# A nanobody against a Bacillales post-transcriptional regulator

The starting design was a nanobody that sat with all three CDR loops and part of its framework against a post-transcriptional regulator from Bacillales, or possibly one domain of it. Every structure and outcome here came from computation, not from an assay.

Target sequence: MDMEGMSTAQLDENIQMMCNSKAEEFRLIGYENVTGKDIWNCVGSRYDKEGEPSLHKLVNDILSLKVTAFMNFMTISAYKGSTFD

Starting nanobody: EVQLVESGGGLVQPGGSLRLSCAASGFYFKGPSMSWVRQAPGKGLEWVATIDSFDGTIDYVDSVQGRFTISRDNAKKSLYLQMNSLRAEDTAVYYCARAYNESSPKTGNFDKRGQGTLVTVSS

Predicted structure:
């Protein structure tokens, strides 16, 4: 019900809220400067190989994201930036 | 496989307009932030505009603010740049680029870009 029947705009806002909530969770356990955008970038990057997620998969991936997986993503992403081939 | 293909470049007089397109394929288009960057002859890359993937926030380099408009069509997996009031200094190859870890659009931290489309602004 909560996810079904929602407009596209309402769905996007709920996804943003979940990402912001996950970021707060990580901040509370000591990982300062984590934002909802960082969470979104981390989760969204998984789908290059897996393809477009169902809504159920997207929600589950956000809610189940572990801080260790997130920190690994942030570390690897810092090394991949800045150069074009 | 990830692909970004730019089009819409050409020769135009100062004060003219062009609309650039970028067709994306091979990835979840809504995931990354999308940007336009450009490279003038003999110069480095310059960030031009970004539309954020998380909240849709749009930002432009000061030199194009008010003249260029970035937009994104998620259904068509396409990114656009409407360029109005073009100036000679806008002459460059324009690239469509994506990034997952962008905390600042000006840093140029892009993991994929297209081959570019040439815009020449000349009398």

Numbering is sequential along each chain. The binder's Tyr28 and Phe54 both leaned on the target's Trp40, its Asp52 and Arg98 paired with target Lys37 and Asp48, and its Leu45, Phe110 and Arg113 gathered around target Phe84. Each mutant was built on the incumbent, the best design so far.

1. The first mutant changed glycine 31 to valine, serine 53 to methionine and arginine 98 to isoleucine. Gly31 and Ser53 had hydrogen-bonded to target Trp40, and Arg98 had paired with Asp48. It came out behind in the prediction. The binder shifted and none of the replacements held a steady contact, suggesting that hydrophobic bulk was a poor substitute for those polar links.

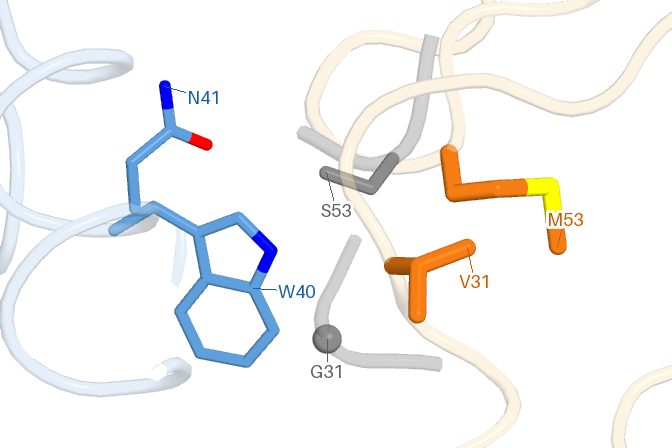
Glycine 31 to valine and serine 53 to methionine, with old side chains gray, new ones orange, and target Trp40 and Asn41 blue. Throughout, dashed lines are the polar contacts of just the one model drawn; some don't hold up in repeat predictions, and the text doesn't count them.

2. Next came tyrosine 28 to asparagine, aspartate 52 to glutamate and arginine 98 to valine. Tyr28 had rested against target Trp40, Tyr47, Glu52 and Pro53; the others had formed salt bridges. The combination was predicted to be very harmful. No reliable pose emerged, so blaming the lost ring or charge remained a guess.

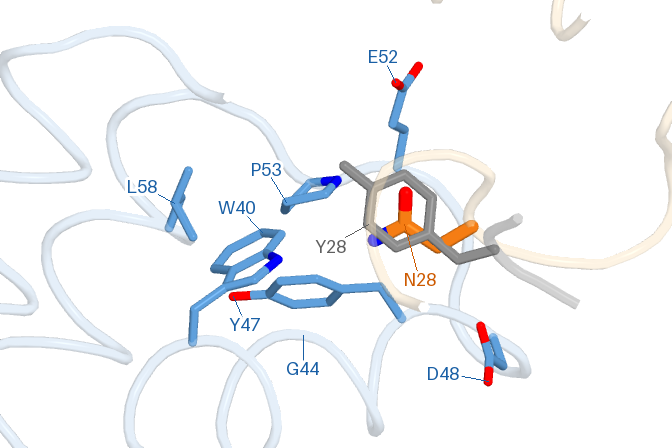
Tyrosine 28 to asparagine, near target Trp40, Tyr47 and Pro53.

3. Alanine 99 to serine altered a CDR3 residue with no lasting target contact. This mutant came out ahead in the prediction and became the incumbent. Ser99 only grazed target Asn41, leaving the gain unexplained.

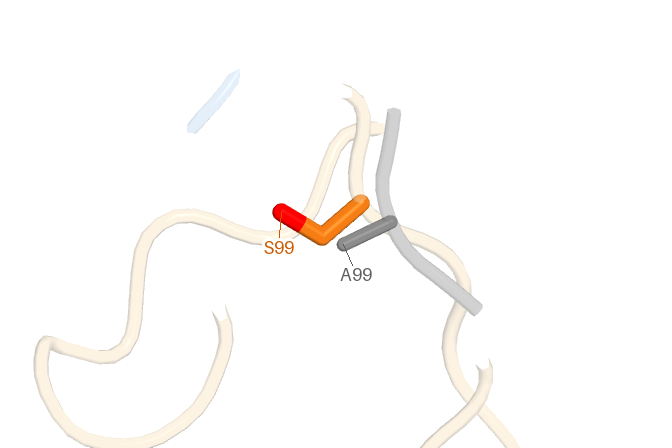
Alanine 99 to serine, with no target residue close enough to draw.

4. Phenylalanine 54 to glutamate accompanied asparagine 101 to valine and serine 104 to aspartate. Phe54 had nestled among target Gln16, Cys19, Gly36, Lys37 and Trp40, while the others touched little or nothing. A far weaker binder was expected. Its placement was uncertain, but burying a carboxylate where a ring had fitted was a plausible cost.

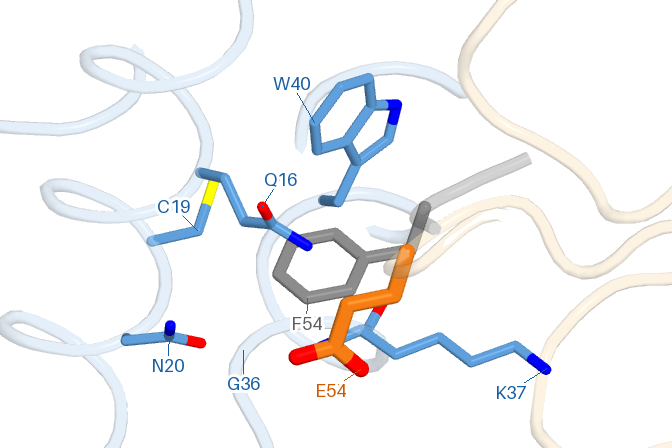
Phenylalanine 54 to glutamate, among target Gln16, Cys19 and Trp40.

5. In the same pocket, phenylalanine 54 to tryptophan was tried alone. It was predicted to be helpful and was kept. Trp54 retained the old neighbours, added target Leu11 and Asn20, and made a backbone hydrogen bond with Leu11. The larger ring probably filled the pocket more completely.

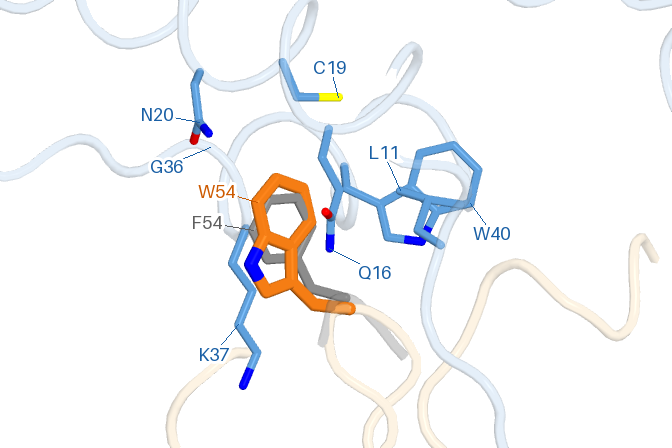
Phenylalanine 54 to tryptophan, among target Leu11, Asn20 and Trp40.

6. CDR1 received tyrosine 28 to phenylalanine, lysine 30 to arginine, glycine 31 to serine and serine 33 to aspartate. Tyr28 had packed against target Trp40, Lys30 had brushed it and Gly31 had bonded to it; Ser33 had no steady partner. The prediction put this mutant ahead, making it the incumbent. Phe28 added target Leu58, Arg30 hydrogen-bonded to the backbone of Met6, Thr8, Ala9 and Gln10, Ser31 bonded to Gly44, and Asp33 paired with Lys37. Any of these could have contributed.

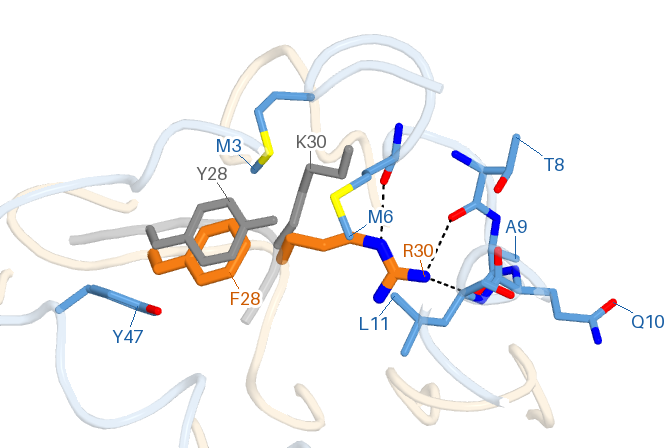
Tyrosine 28 to phenylalanine and lysine 30 to arginine, with target Met6, Leu11 and Tyr47.

7. Glutamate 102 to asparagine removed a charge lying against target Lys37 and near the similarly charged Asp38. The mutation was predicted to be harmless but was not adopted. Asn102 hydrogen-bonded to Lys37, a gain perhaps offset by contacts lost at target Ser82 and Phe84.

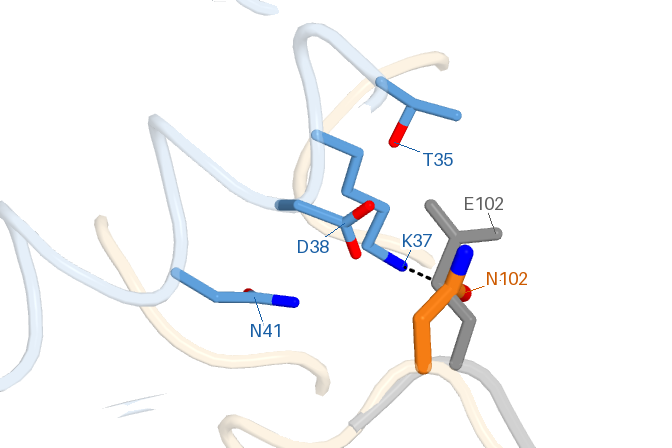
Glutamate 102 to asparagine, beside target Lys37 and Asp38.

8. Tryptophan 54 to phenylalanine joined asparagine 101 to glycine and glutamate 102 to aspartate. Trp54 had filled its pocket, Asn101 had skimmed target Asn41, and Glu102 had touched Lys37. The mutant fell far behind in the prediction. The binder moved, Phe54 missed target Leu11, and Asp102 lost contact. The smaller ring probably mattered, as mutant 5 suggested, though glycine may also have loosened CDR3.

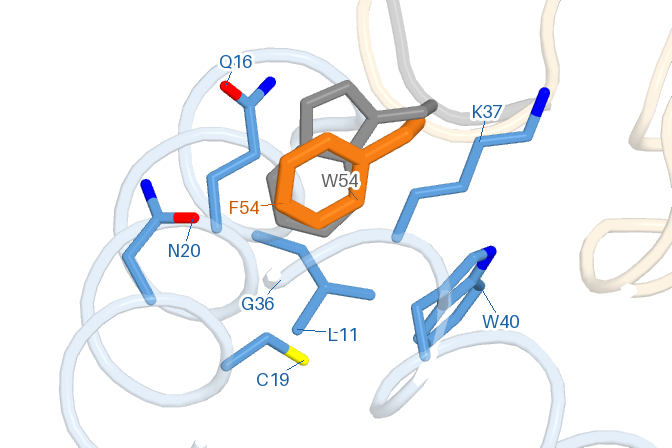
Tryptophan 54 to phenylalanine, among target Leu11, Gln16 and Trp40.

9. Glycine 26 to lysine added a side chain where the binder had just reached target Tyr47 and Asp48. The prediction was essentially level, and the incumbent stayed. Lys26 made only glancing contacts, apparently too peripheral to pair with Asp48.

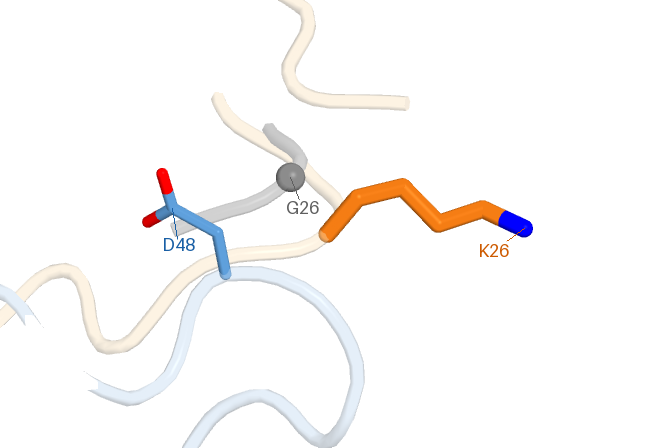
Glycine 26 to lysine, near target Asp48.

10. Glycine 108 to leucine replaced a residue bonded backbone to backbone with target Ser82. Similar binding was expected, so glycine remained. Leu108 lost that bond, while a new salt bridge between binder Glu102 and target Lys37 may have compensated.

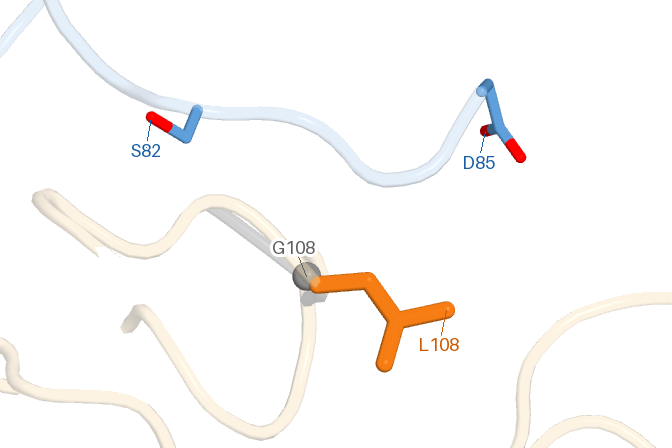
Glycine 108 to leucine, near target Ser82 and Asp85.

11. Glycine 108 to leucine returned with glutamate 102 to aspartate and serine 103 to aspartate. Gly108 had held target Ser82 and Glu102 had touched Lys37; Ser103 had been free. Predicted to be harmless, the set did not displace the incumbent. Asp102 formed a salt bridge with Lys37, possibly balancing the lost Ser82 bond, while Asp103 and Leu108 found no steady partners.

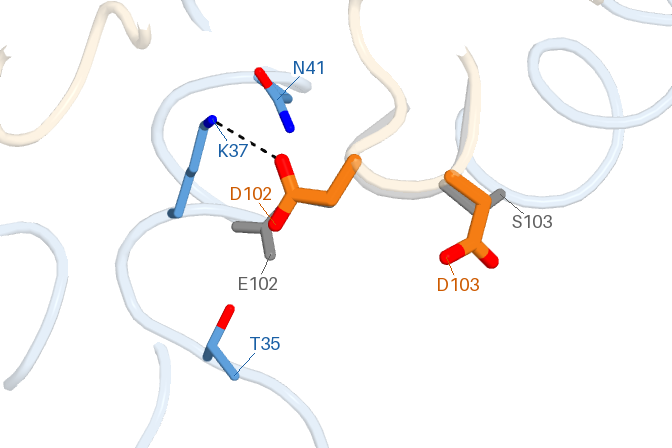
Glutamate 102 and serine 103 to aspartate, with target Lys37 and Asn41.

12. Phenylalanine 28 to tyrosine restored a hydroxyl to the ring lying against target Trp40, Tyr47, Glu52, Pro53 and Leu58. It came out neither ahead nor behind in the prediction, and Phe28 stayed. Tyrosine kept all those neighbours except Leu58, implying that either ring served and that mutant 6 owed its gain mainly to its other mutations.

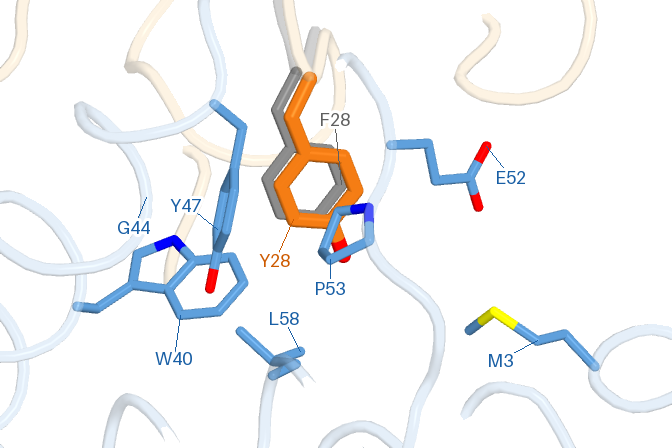
Phenylalanine 28 to tyrosine, among target Trp40, Tyr47 and Leu58.

13. This mutant combined phenylalanine 28 to leucine, aspartate 52 to glutamate, glutamate 102 to glutamine and glycine 108 to threonine. The ring had occupied the target's Tyr47 patch, both acids had met Lys37, and the glycine had held Ser82. Much weaker binding was expected. Leu28 and Glu52 preserved their contacts, but Gln102 and Thr108 disengaged and the binder shifted. Keeping the same partners with differently shaped side chains may have forced a poorer fit.

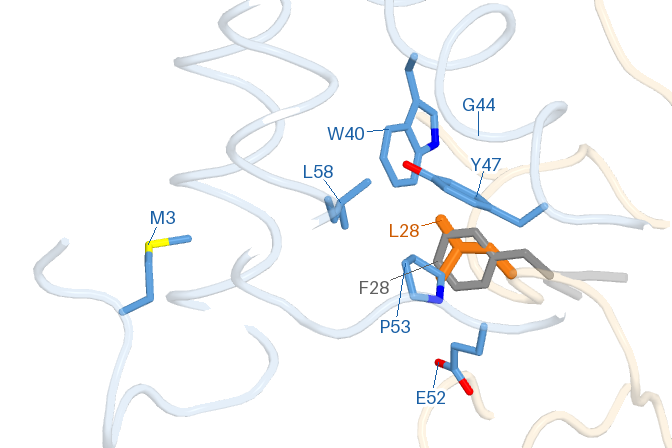
Phenylalanine 28 to leucine, among target Trp40, Tyr47 and Pro53.

14. Arginine 30 to tyrosine came with serine 53 to arginine and aspartate 55 to phenylalanine. Arg30 had gripped the target's N-terminal loop, Asp55 had brushed it, and Ser53 had bonded to Trp40. Together they were predicted to be strongly harmful. In an altered pose, Tyr30 and Phe55 reached target Ile15, and Arg53 lay on Trp40 and Gly44. The bulky arginine may have displaced binder Ser31, which lost its hold on Trp40.

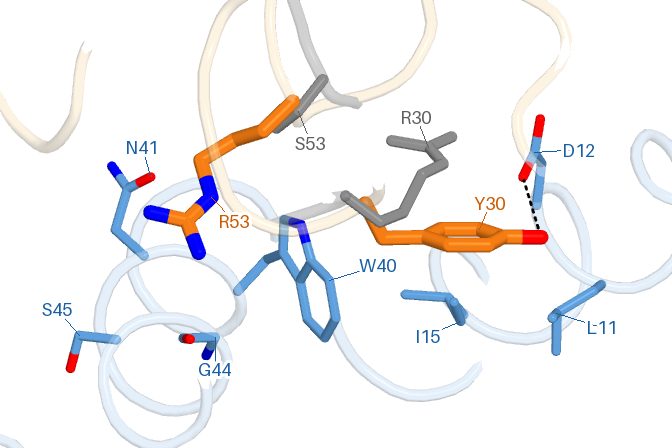
Arginine 30 to tyrosine and serine 53 to arginine, with target Ile15, Trp40 and Gly44.

15. Serine 103 to aspartate and glycine 108 to leucine were combined with threonine 107 to serine. Only Gly108 had held a steady partner, target Ser82. The mutant was expected to be a stronger binder and became the incumbent. Leu108 kept a backbone bond to Ser82, binder Phe110 gained backbone bonds to Ser82 and Thr83, and binder Arg113 met Thr83. CDR3 probably settled better against the target's tail. Leu108 alone had been neutral, and Ser107 was never tested separately, so the credit belonged to the combination.

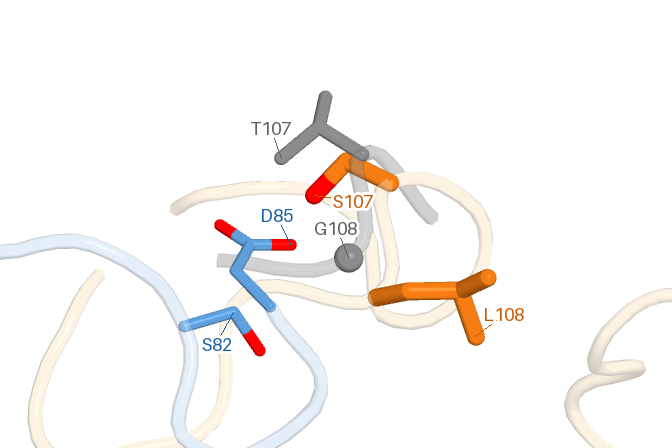
Glycine 108 to leucine and threonine 107 to serine, near target Ser82 and Asp85.

16. Phenylalanine 27 to tyrosine and phenylalanine 28 to methionine accompanied asparagine 109 to glutamine and phenylalanine 110 to glutamate. Phe27 had touched target Asp48, Phe28 the Tyr47 patch, Asn109 the tail's edge, and Phe110 Ser82 through Phe84. This mutant came out far behind in the prediction. Met28 kept most contacts and Gln109 bonded to target Gly81, but Glu110 let go, and binder Val37, Leu45 and Tyr95 all lost Phe84. The charge likely disrupted that hydrophobic cluster.

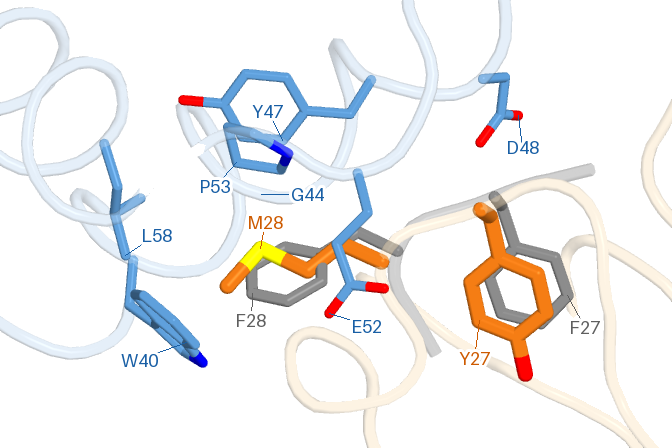
Phenylalanine 28 to methionine and phenylalanine 27 to tyrosine, near target Trp40, Tyr47 and Asp48.

The best design was mutant 15, predicted to be a far stronger binder than the start, with a confidently modelled interface. It carried forward Phe28, Arg30, Ser31, Asp33, Trp54, Ser99, Asp103, Ser107 and Leu108.

Final sequence: EVQLVESGGGLVQPGGSLRLSCAASGFFFRSPDMSWVRQAPGKGLEWVATIDSWDGTIDYVDSVQGRFTISRDNAKKSLYLQMNSLRAEDTAVYYCARSYNEDSPKSLNFDKRGQGTLVTVSS

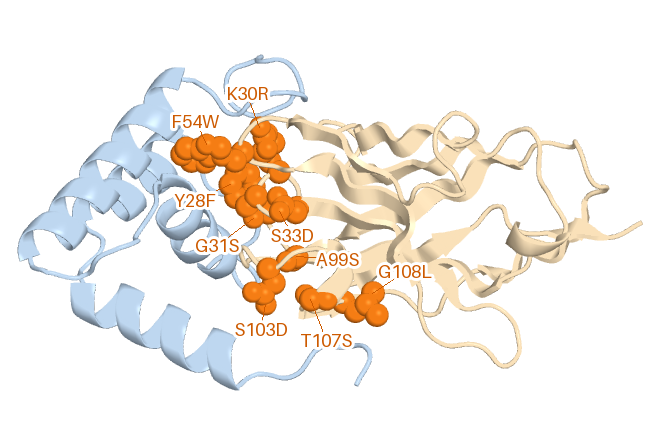
The final complex, with the target pale blue, the binder pale orange and side chains that differ from the start as orange spheres.

For this target, the predictions favored two aromatic anchors around its Trp40: tryptophan at binder position 54, and phenylalanine or tyrosine at 28. The best design supported them with small polar residues at 31 and 53, arginine at 30, aspartates at 33 and 52 facing target Lys37, and Arg98 facing target Asp48. Serine was preferred to alanine at 99, and binder Phe110 joined hydrophobic framework residues around target Phe84, while positions 26, 102, 103 and 108 tolerated change. Although the evidence came from combined mutations, the predictions argued against acids at 54 or 110, bulk at 53, losing the ring at 28, and hydrophobic replacements for Arg98.